Side-chain changes in a minibinder against the HflX G domain

The target was the Hflx-type G domain of HflX, a ribosome-associated GTPase, from Treponema denticola.

Target sequence: KIGAIVGYTNAGKSSLLKKLSGAEVFTEDKLFATLDAETRKVFLQTGEKNIQILLTDTVGFVSNLPHQLIDAFRSTLEEAALADFLIIVCDAAHPAMPECLEVTKKVLDELSCSDKPSIIAINKMDDIFDEAQLLNLKERYPEAVEISVTTGQGLEGLKKKITDIIIFDK

The site lay across two helical stretches of the target and their neighboring loops. Leu69, Ile70, Phe73, Leu77, Ala81 and Leu82 ran along one stretch, and Val103, Val107 and Leu111 along the other. Charged residues, including Arg74, Glu78, Lys106 and Glu110, interrupted this largely hydrophobic surface, and a loop added Leu31 and Phe32.

The binder was a three-helix protein of 69 residues, starting from this sequence: PSPVQIMLMIMETDEWKEAIKVMKKIMKTVVQMLDNKYDSKKFQRLMARFERLYKELGKYFNLLQKKFQ

A model of the two together, with the target as the first chain:
């Protein structure tokens, strides 16, 4: 199974990939090298199961400038075609995060990728200091996994959701 | 306008609609490359098709960049 990590630039996609994969890097498929993607093996252990998946990091959407947005968008969409499931990473501290997420979902739908199993991972929860914002995120995105790649918060919950997708998608 | 609002405006353009069509062809081509990665001749033809489609996609995105700079 191949998963793709998608989302806006600086949402923490590279860091998430590194944290989930540890030190092991899988870079040897010429196709992935041609697409300029970084792919890693991730080993998941839930209970007594040990599951190996491939996760691909994509270039994220850039939220600041139209030029950079279009370049990041192109690269991210190319990697979604290879994936069996998606991890959509959002920056909890970004003021336009809900709009960025909606745009990401709309683009995936235009590409007929909305049927792929997906997980929303709201990253950088350690940068949220506004309790009203925290409550709003929980109410608005109850299915999302709240994480902090920096502190490790929520990563075991994320691994469990990935494992669930892989087990049930047979 | 915000970057998100600019993206919504981009999504209404003809250039975007054409880019999406090209992207769907790229996605299909990439799947075919994976299905045929051990058939050297077919893989090379698919790689050439991918490269042509990628350049076409870049054309539309360059037009969008000029339009919304």
């Amino acid at each position: 199974k191949i998963g793709a990590i998608v989302g806006y630039t600086n949402a923490g996609k590279s860091s998430l990939l590194k944290k989930l994969s540890g030190a092991e890097v899988f870079t040897e498929d010429k196709l992935f090298a041609t697409l300029d993607a970084e792919t890693r093996k991730v080993f998941l252990q839930t209970g007594e199961k040990n599951i190996q998946i491939l996760l691909t990091d994509t270039v994220g959407f850039v939220s600041n400038l139209p030029h950079q947005l279009i370049d990041a968008f192109r690269s991210t969409l190319e990697e979604a075609a290879l994936a069996d499931f998606l991890i959509i990473v959002c920056d909890a501290a970004h003021p336009a995060m809900p709009e960025c997420l909606e745009v990401t979902k709309k683009v995936l739908d235009e590409l007929s990728c909305s049927d792929k199993p997906s997980i929303i991972a709201i990253n950088k929860m350690d940068d949220i200091f506004d309790e009203a914002q925290l409550l709003n995120l929980k109410e608005r995105y109850p299915e999302a996994v709240e994480i902090s790649v920096t502190t490790g918060q929520g990563l075991e919950g994320l691994k469990k959701k990935i494992t669930d997708i892989i087990i049930f998608d047979k | 306008p915000s970057p998100v609002q600019i993206m919504l405006m981009i999504m209404e353009t003809d250039e975007w609609k054409e880019a999406i069509k090209v992207m769907k062809k790229i996605m299909k081509t990439v799947v075919q490359m994976l299905d045929n990665k051990y058939d050297s001749k077919k893989f090379q033809r698919l790689m050439a098709r991918f490269e042509r489609l990628y350049k076409e996609l870049g054309k539309y995105f360059n037009l969008l960049q000029k339009k919304f700079q």

Every structure and binding effect described here was computed rather than measured, so even the most plausible remains a prediction. A script chose the mutations, all in the binder, and each mutant was built on and compared with the best design so far, the incumbent. At the outset that was the starting design, which could not be placed on the target with confidence.

The first mutant combined Val4→Asn in helix 1 with Phe61→Tyr in helix 3, and predicted affinity stayed as poor as before. Both mutations added polarity, one through an amide and the other through a ring hydroxyl. Neither design had a reliable bound structure from which to read contacts, and the starting design was retained.

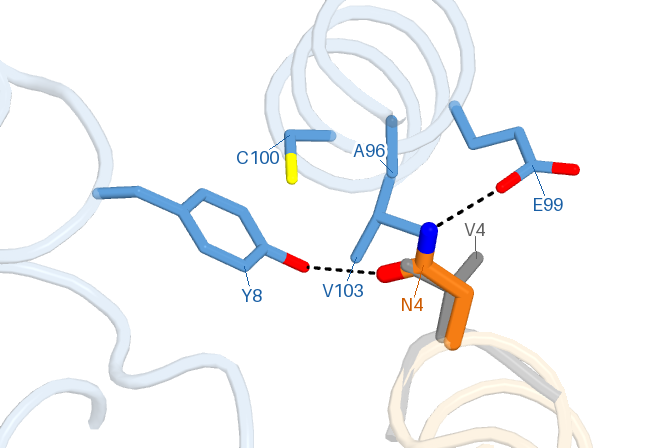
Val4→Asn, with the old side chain in gray, the new one in orange, and target residues Tyr8, Ala96, Glu99, Cys100 and Val103 in blue. Throughout, dashed lines are the polar contacts of just the one model drawn; the discussion ignores those that don't recur across predictions.

Pro3→Ser with Lys24→Tyr also left predicted affinity unchanged. Serine removed a backbone constraint at the beginning of helix 1, while tyrosine replaced a positive charge on helix 2 with an aromatic ring. The binder's position remained uncertain, and neither mutation was kept.

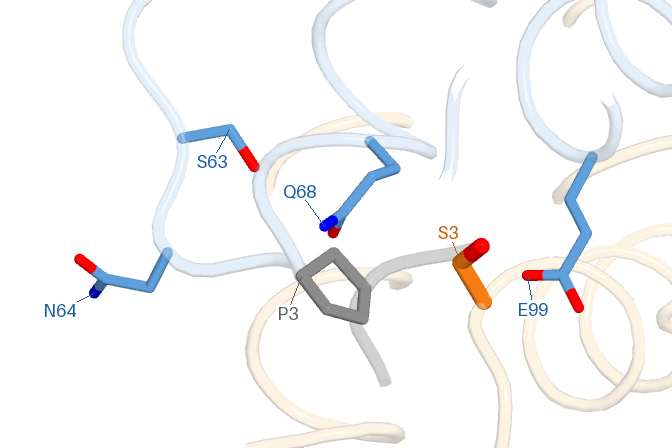
Pro3→Ser, shown with target residues Ser63, Asn64, Gln68 and Glu99.

Pairing Ile6→Met with Ile20→Trp was computed to be neutral. Two branched side chains gave way to a flexible one in helix 1 and a bulky indole in helix 2. The additional hydrophobic surface did not yield a convincing complex, so the incumbent stood.

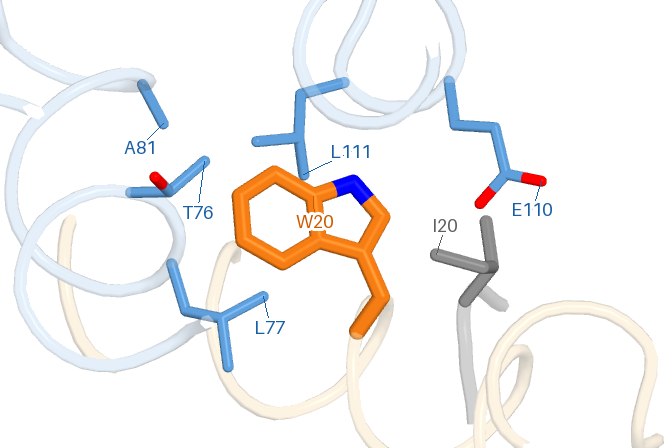
Ile20→Trp beside the target's Thr76, Leu77, Ala81, Glu110 and Leu111.

Ile20→Val and Met27→Ser, both in helix 2, made no difference to the poor predicted affinity. This mutant shortened both side chains and made one polar, again without a defined binding mode, and it was dropped. Such ties said little about which substitutions were tolerated, because a design that already fared badly had little to lose.

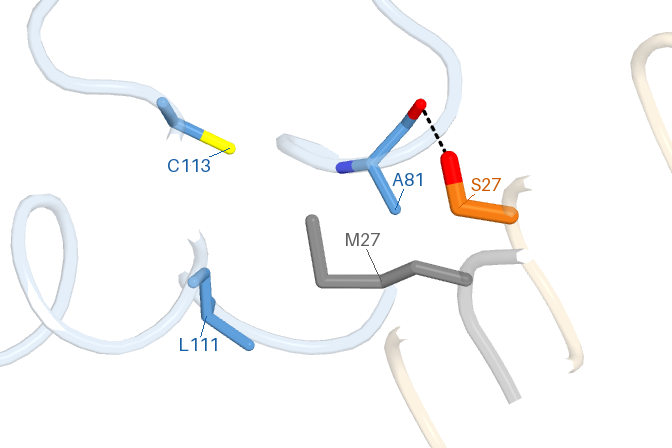
Met27→Ser with Ala81, Leu111 and Cys113 of the target.

With Ile10→Leu in helix 1 and Gly58→Ser in helix 3, predicted affinity was again no better. Leucine generally suits a helix better than isoleucine, and serine restricts the backbone more than glycine. Any such benefit was insufficient to settle the binder on the target, and the starting sequence stayed in place.

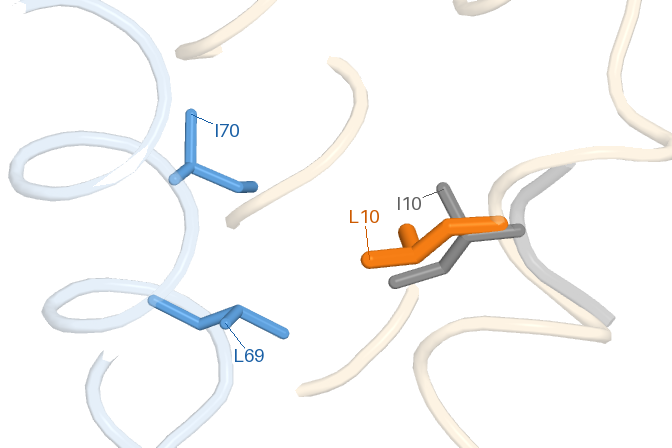
Ile10→Leu, drawn with target residues Leu69 and Ile70.

The single mutation Val30→Leu, in helix 2, was computed to be favorable. The binder now adopted a credible bound position, with its Leu30 against the target's Phe32 and Glu78. Leucine reaches one carbon farther than valine and is a better helix former, and either property may have helped it meet the aromatic ring and the aliphatic stem of the glutamate. This mutant became the incumbent.

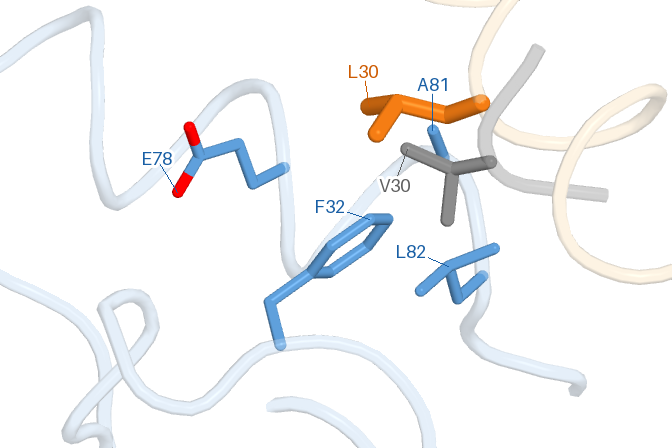
Val30→Leu among target residues Phe32, Glu78, Ala81 and Leu82.

Val31→Leu together with Tyr54→Trp left predicted affinity about level. In the incumbent, binder Val31 had only grazed target Ala81, and binder Tyr54, on helix 3, had leaned against target Arg74. With both side chains enlarged, the complex was no longer modelled reliably, so the contacts could not explain the tie. The incumbent was retained.

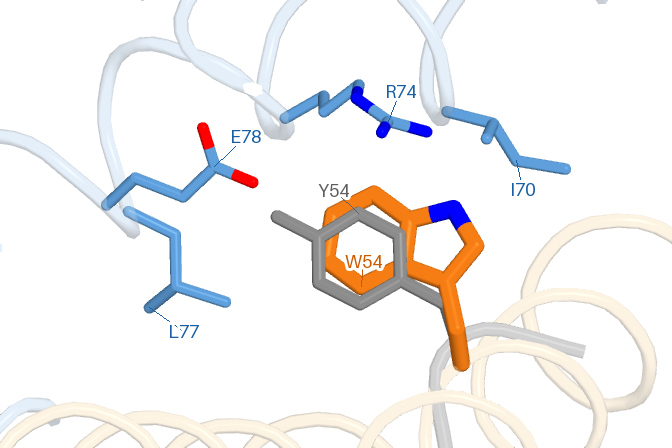
Tyr54→Trp with the target's Ile70, Arg74, Leu77 and Glu78.

When Ile26→Val was combined with Leu34→Met, predicted affinity fell. Both helix 2 residues had made hydrophobic contacts, Ile26 with target Leu77 and Leu34 with target Leu31, whereas the mutant had no dependable placement. A shorter side chain at one position or a more flexible one at the other may have loosened the helix's fit. Neither was carried forward.

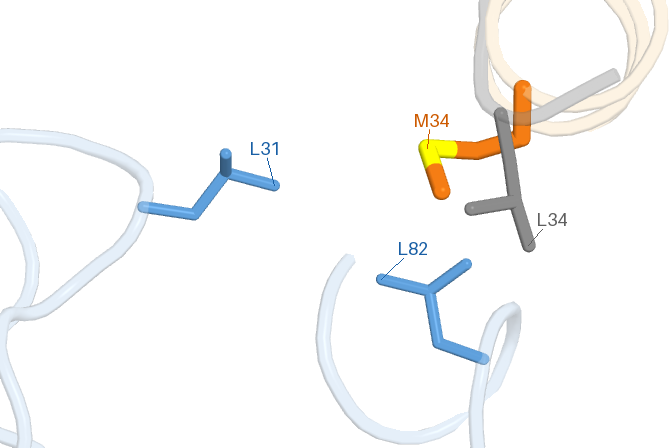
Leu34→Met next to target residues Leu31 and Leu82.

Pro3→Glu plus Leu34→Glu was computed to be slightly unfavorable. Binder Pro3 had rested on target Ser63 and binder Leu34 on target Leu31, and with the glutamates the bound arrangement became uncertain. Extra negative charge was plausibly a poor match for a site that already carried several glutamates, although the penalty was small. The incumbent held.

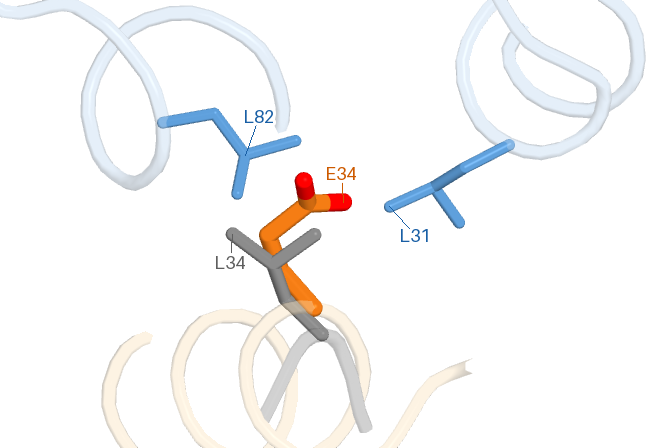
Leu34→Glu, shown with Leu31 and Leu82 of the target.

Leu34→Arg and Phe50→Arg came next, and predicted affinity rose sharply. Binder Arg34 preserved the leucine's contact with target Leu31 and also reached target Leu82, probably because arginine's long stem can lie against hydrocarbon while its charged tip stays in water. On helix 3, Phe50 had only brushed target Glu78, and Arg50 made similarly slight contact with target Phe32. Elsewhere, binder Leu30 gained target Ala81 and binder Leu57 gained target Ile70, while binder Lys24 lost a hydrogen bond to the backbone of target Glu110. Broader packing and positive charge near an acidic residue could both have contributed, but neither arginine could be credited separately. Both passed into the new incumbent.

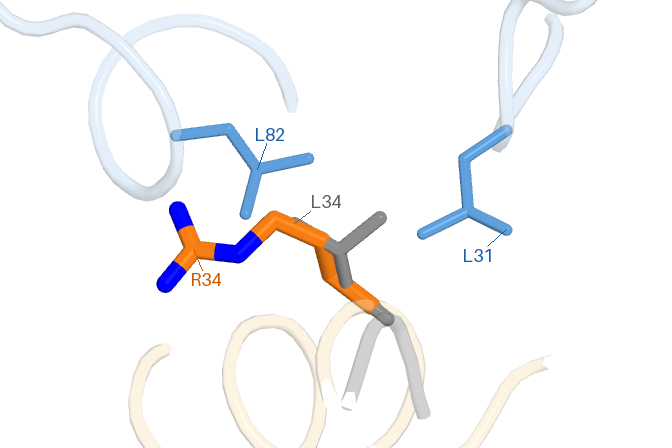
Leu34→Arg alongside the target's Leu31 and Leu82.

Phe61→Leu produced little change in predicted affinity. The phenylalanine had spanned target Leu69, Ile70 and Phe73, and the smaller leucine reached only Leu69 and Ile70. However, binder Met7 picked up target Phe73, and binder Gln65 packed against target Ile70 and hydrogen-bonded to its backbone, as binder Leu57 let go of that residue. These adjustments seemingly compensated for the missing ring. With no clear gain, Phe61 stayed.

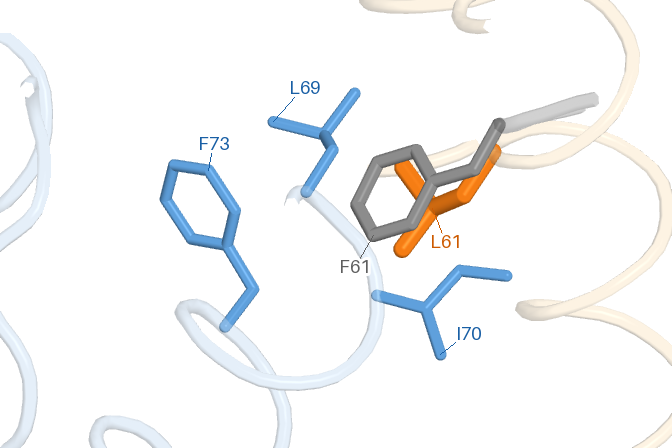
Phe61→Leu with target residues Leu69, Ile70 and Phe73.

The reversion Leu30→Val was computed to be roughly neutral. Leucine had touched target Phe32, Glu78 and Ala81, whereas valine touched Glu78 and Leu82. Binder Val31 took over target Ala81, and binder Lys24 formed a hydrogen bond to target Ser112. Farther away, binder Trp16 exchanged target Phe73 for Leu65, binder Met23 also lost Phe73, and binder Phe61 lost target Leu69. Leucine's earlier advantage apparently depended on context and had faded with the two arginines present. The incumbent kept Leu30.

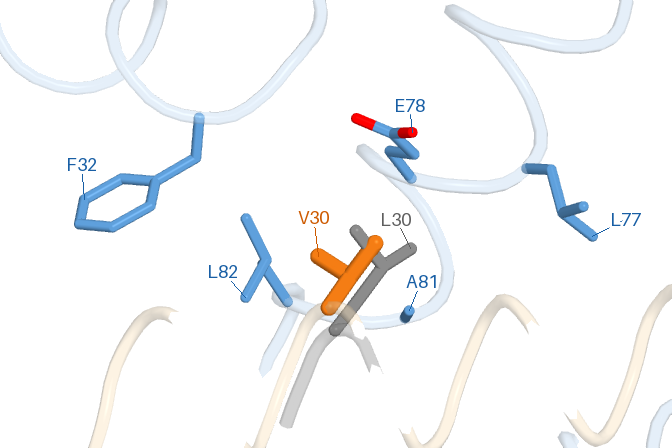
Leu30→Val among the target's Phe32, Leu77, Glu78, Ala81 and Leu82.

With Met11→Glu and Trp16→Phe, predicted affinity fell steeply. Binder Met11 had lain against target Lys106 and Val107, while binder Trp16 had contacted target Phe73 and Val107 and donated a hydrogen bond to Glu110. The mutant could not be positioned with any certainty and was discarded. Phenylalanine lacks the indole nitrogen needed for that bond, and glutamate would bring a charge to a partly hydrophobic patch, so either mutation could have done the damage.

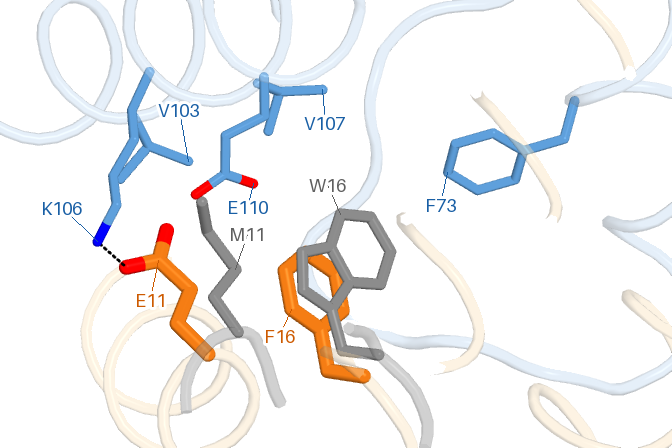
Met11→Glu and Trp16→Phe with target residues Phe73, Val103, Lys106, Val107 and Glu110.

Ile20→Arg with Leu30→Asn was computed to be strongly unfavorable. In the incumbent, Ile20 had sat against target Glu110 and Leu111, and Leu30 against target Phe32, Glu78 and Ala81. No trustworthy complex survived the double substitution, and it was not kept. The likely reason was that polar groups broke up the hydrophobic face of helix 2 at well-separated points, though their individual costs were unknown.

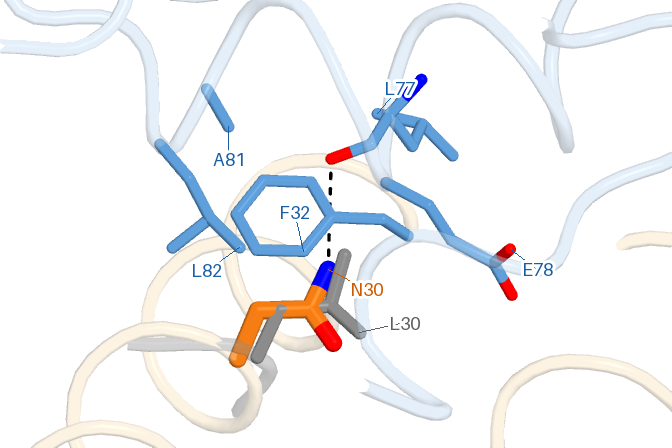
Leu30→Asn, drawn with Phe32, Leu77, Glu78, Ala81 and Leu82 of the target.

For the mutant carrying Ile6→Leu and Met23→Phe, predicted affinity fell by a wide margin. Binder Ile6 had skimmed target Leu65 and Pro66, and leucine settled on Pro66. Binder Phe23 retained the methionine's contacts with target Phe73, Leu77 and Leu111 and added Glu78. In helix 1, Pro3, Met7 and Met11 gained target Ser63, Leu69 and Glu110, respectively, while in helix 2, Trp16, Lys24 and Met27 lost target Val107, Leu111 and Leu77. The mutated residues' own contacts did not explain so large a fall. Possibly the rigid ring propped helix 2 away from a surface that methionine could mold to, but a role for Leu6 could not be excluded. Both mutations were rejected.

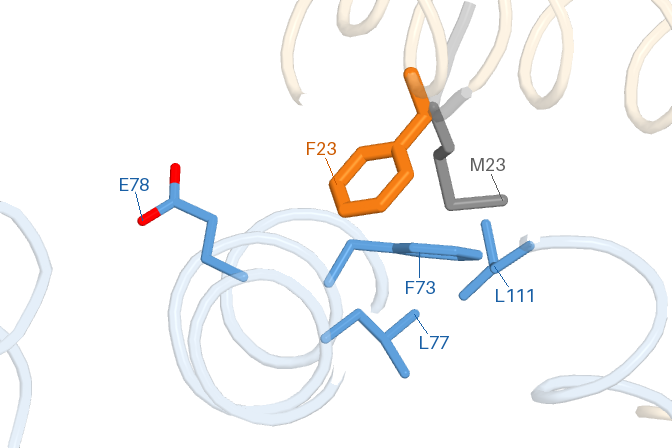
Met23→Phe beside target residues Phe73, Leu77, Glu78 and Leu111.

Lys42→Leu, in helix 3, probably lowered predicted affinity. Neither side chain made a persistent contact with the target, yet binder Met7, Trp16 and Leu64 lost their respective contacts with target Val103, Val107 and Leu69. Any effect was presumably indirect, perhaps through the lost positive charge or a small shift in the helical bundle. Lys42 was retained.

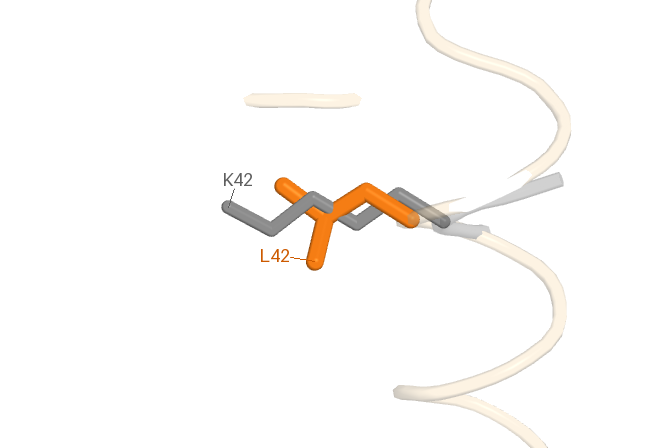
Lys42→Leu, with no target residue near enough to be drawn.

Leu8→Val was then paired with Leu30→Val, and predicted affinity rose. Binder Leu8 had packed against target Val103, which the shorter Val8 only just reached. Binder Val30 held on to target Phe32 and Glu78 and traded Ala81 for Leu82. Meanwhile binder Val31 took up target Ala81, and binder Arg50 formed a salt bridge with target Glu78. Because Leu30→Val alone had been neutral on the same incumbent, the gain appeared to require Val8, either by itself or in combination. The smaller side chains may have let the bundle seat itself better. This mutant became the incumbent.

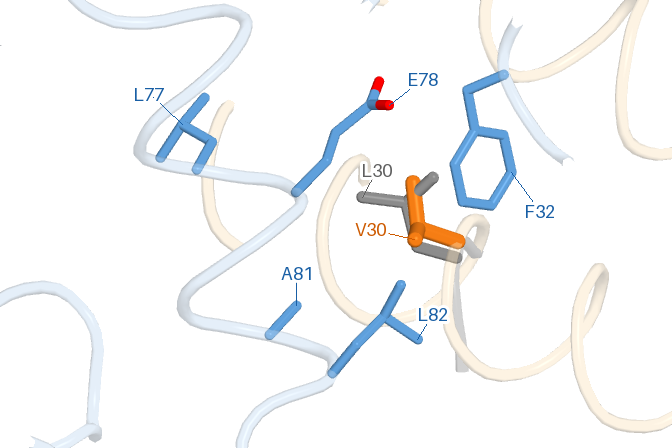
Leu30→Val, shown with target residues Phe32, Leu77, Glu78, Ala81 and Leu82.

Arg50→Trp was computed to be unfavorable. The arginine's salt bridge to target Glu78 gave way to a hydrogen bond from tryptophan, which also lay against target Phe32 and Arg74. Binder Lys37 gained a salt bridge with target Asp29. However, binder Tyr54 lost both its hydrogen bond to the backbone of target Arg74 and its packing against Glu78, and binder Leu64 lost target Leu69. The indole's new contacts seemingly did not repay the loss of the charge pair and the disturbance along helix 3, so Arg50 stayed.

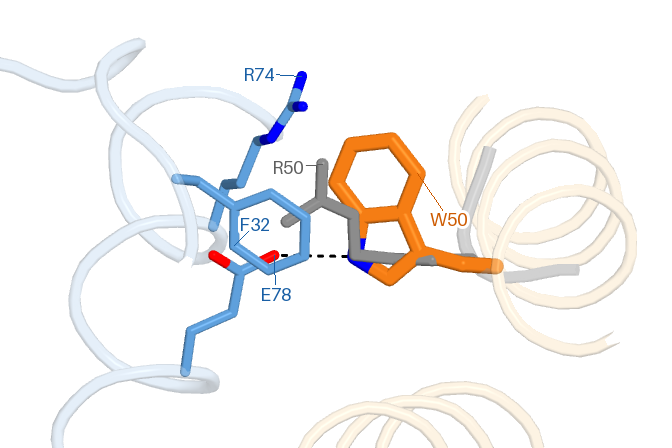
Arg50→Trp with the target's Phe32, Arg74 and Glu78.

The best design overall carried Leu8→Val, Leu34→Arg and Phe50→Arg, with position 30 back at its original valine. Its predicted affinity was far above that of the start, and its interface was modelled with confidence.

Final sequence: PSPVQIMVMIMETDEWKEAIKVMKKIMKTVVQMRDNKYDSKKFQRLMARRERLYKELGKYFNLLQKKFQ

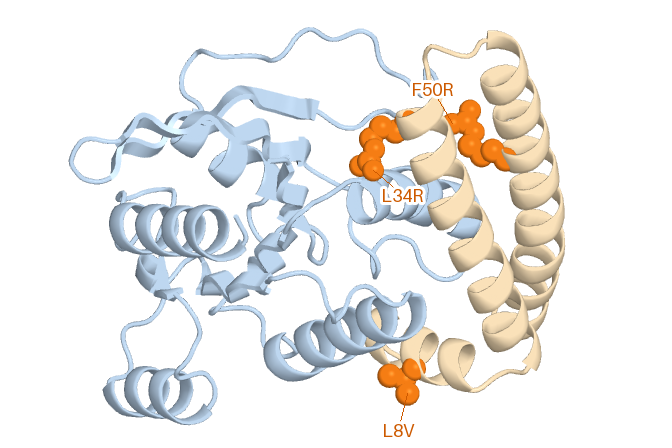
The whole final complex, with the target in pale blue, the binder in pale orange and the side chains that differ from the start as orange spheres.

Taken together, the predictions favored a broad hydrophobic face drawn from all three binder helices. On helix 1, Val4, Met7 and Met11 covered the region around target Val103 and Val107. On helix 2, Trp16 combined packing against target Phe73 with a hydrogen bond to Glu110, while Ile20 and the flexible Met23 and Met27 gathered around target Leu111, the methionines also reaching Leu77. Binder position 30 suited an aliphatic residue, with either valine or leucine serving once the arginines were present. On helix 3, Leu57, Phe61 and Leu64 covered target Leu69 and Ile70, and leucine did about as well as phenylalanine at position 61.

Around that face, the predictions favored a small side chain at binder position 8 and the pair of arginines, with Arg34 lying against target Leu82 and Arg50 paired with target Glu78. Binder Glu51 formed a salt bridge with target Arg74, and binder Tyr54 hydrogen-bonded to target Glu78 and the Arg74 backbone. The predictions argued against tryptophan at binder position 50 and, less surely, leucine at 42. On the weaker evidence of paired mutations, they also discouraged polar residues at binder positions 11, 20 and 30, glutamate at 34, removal of the indole at 16, and a rigid ring at 23.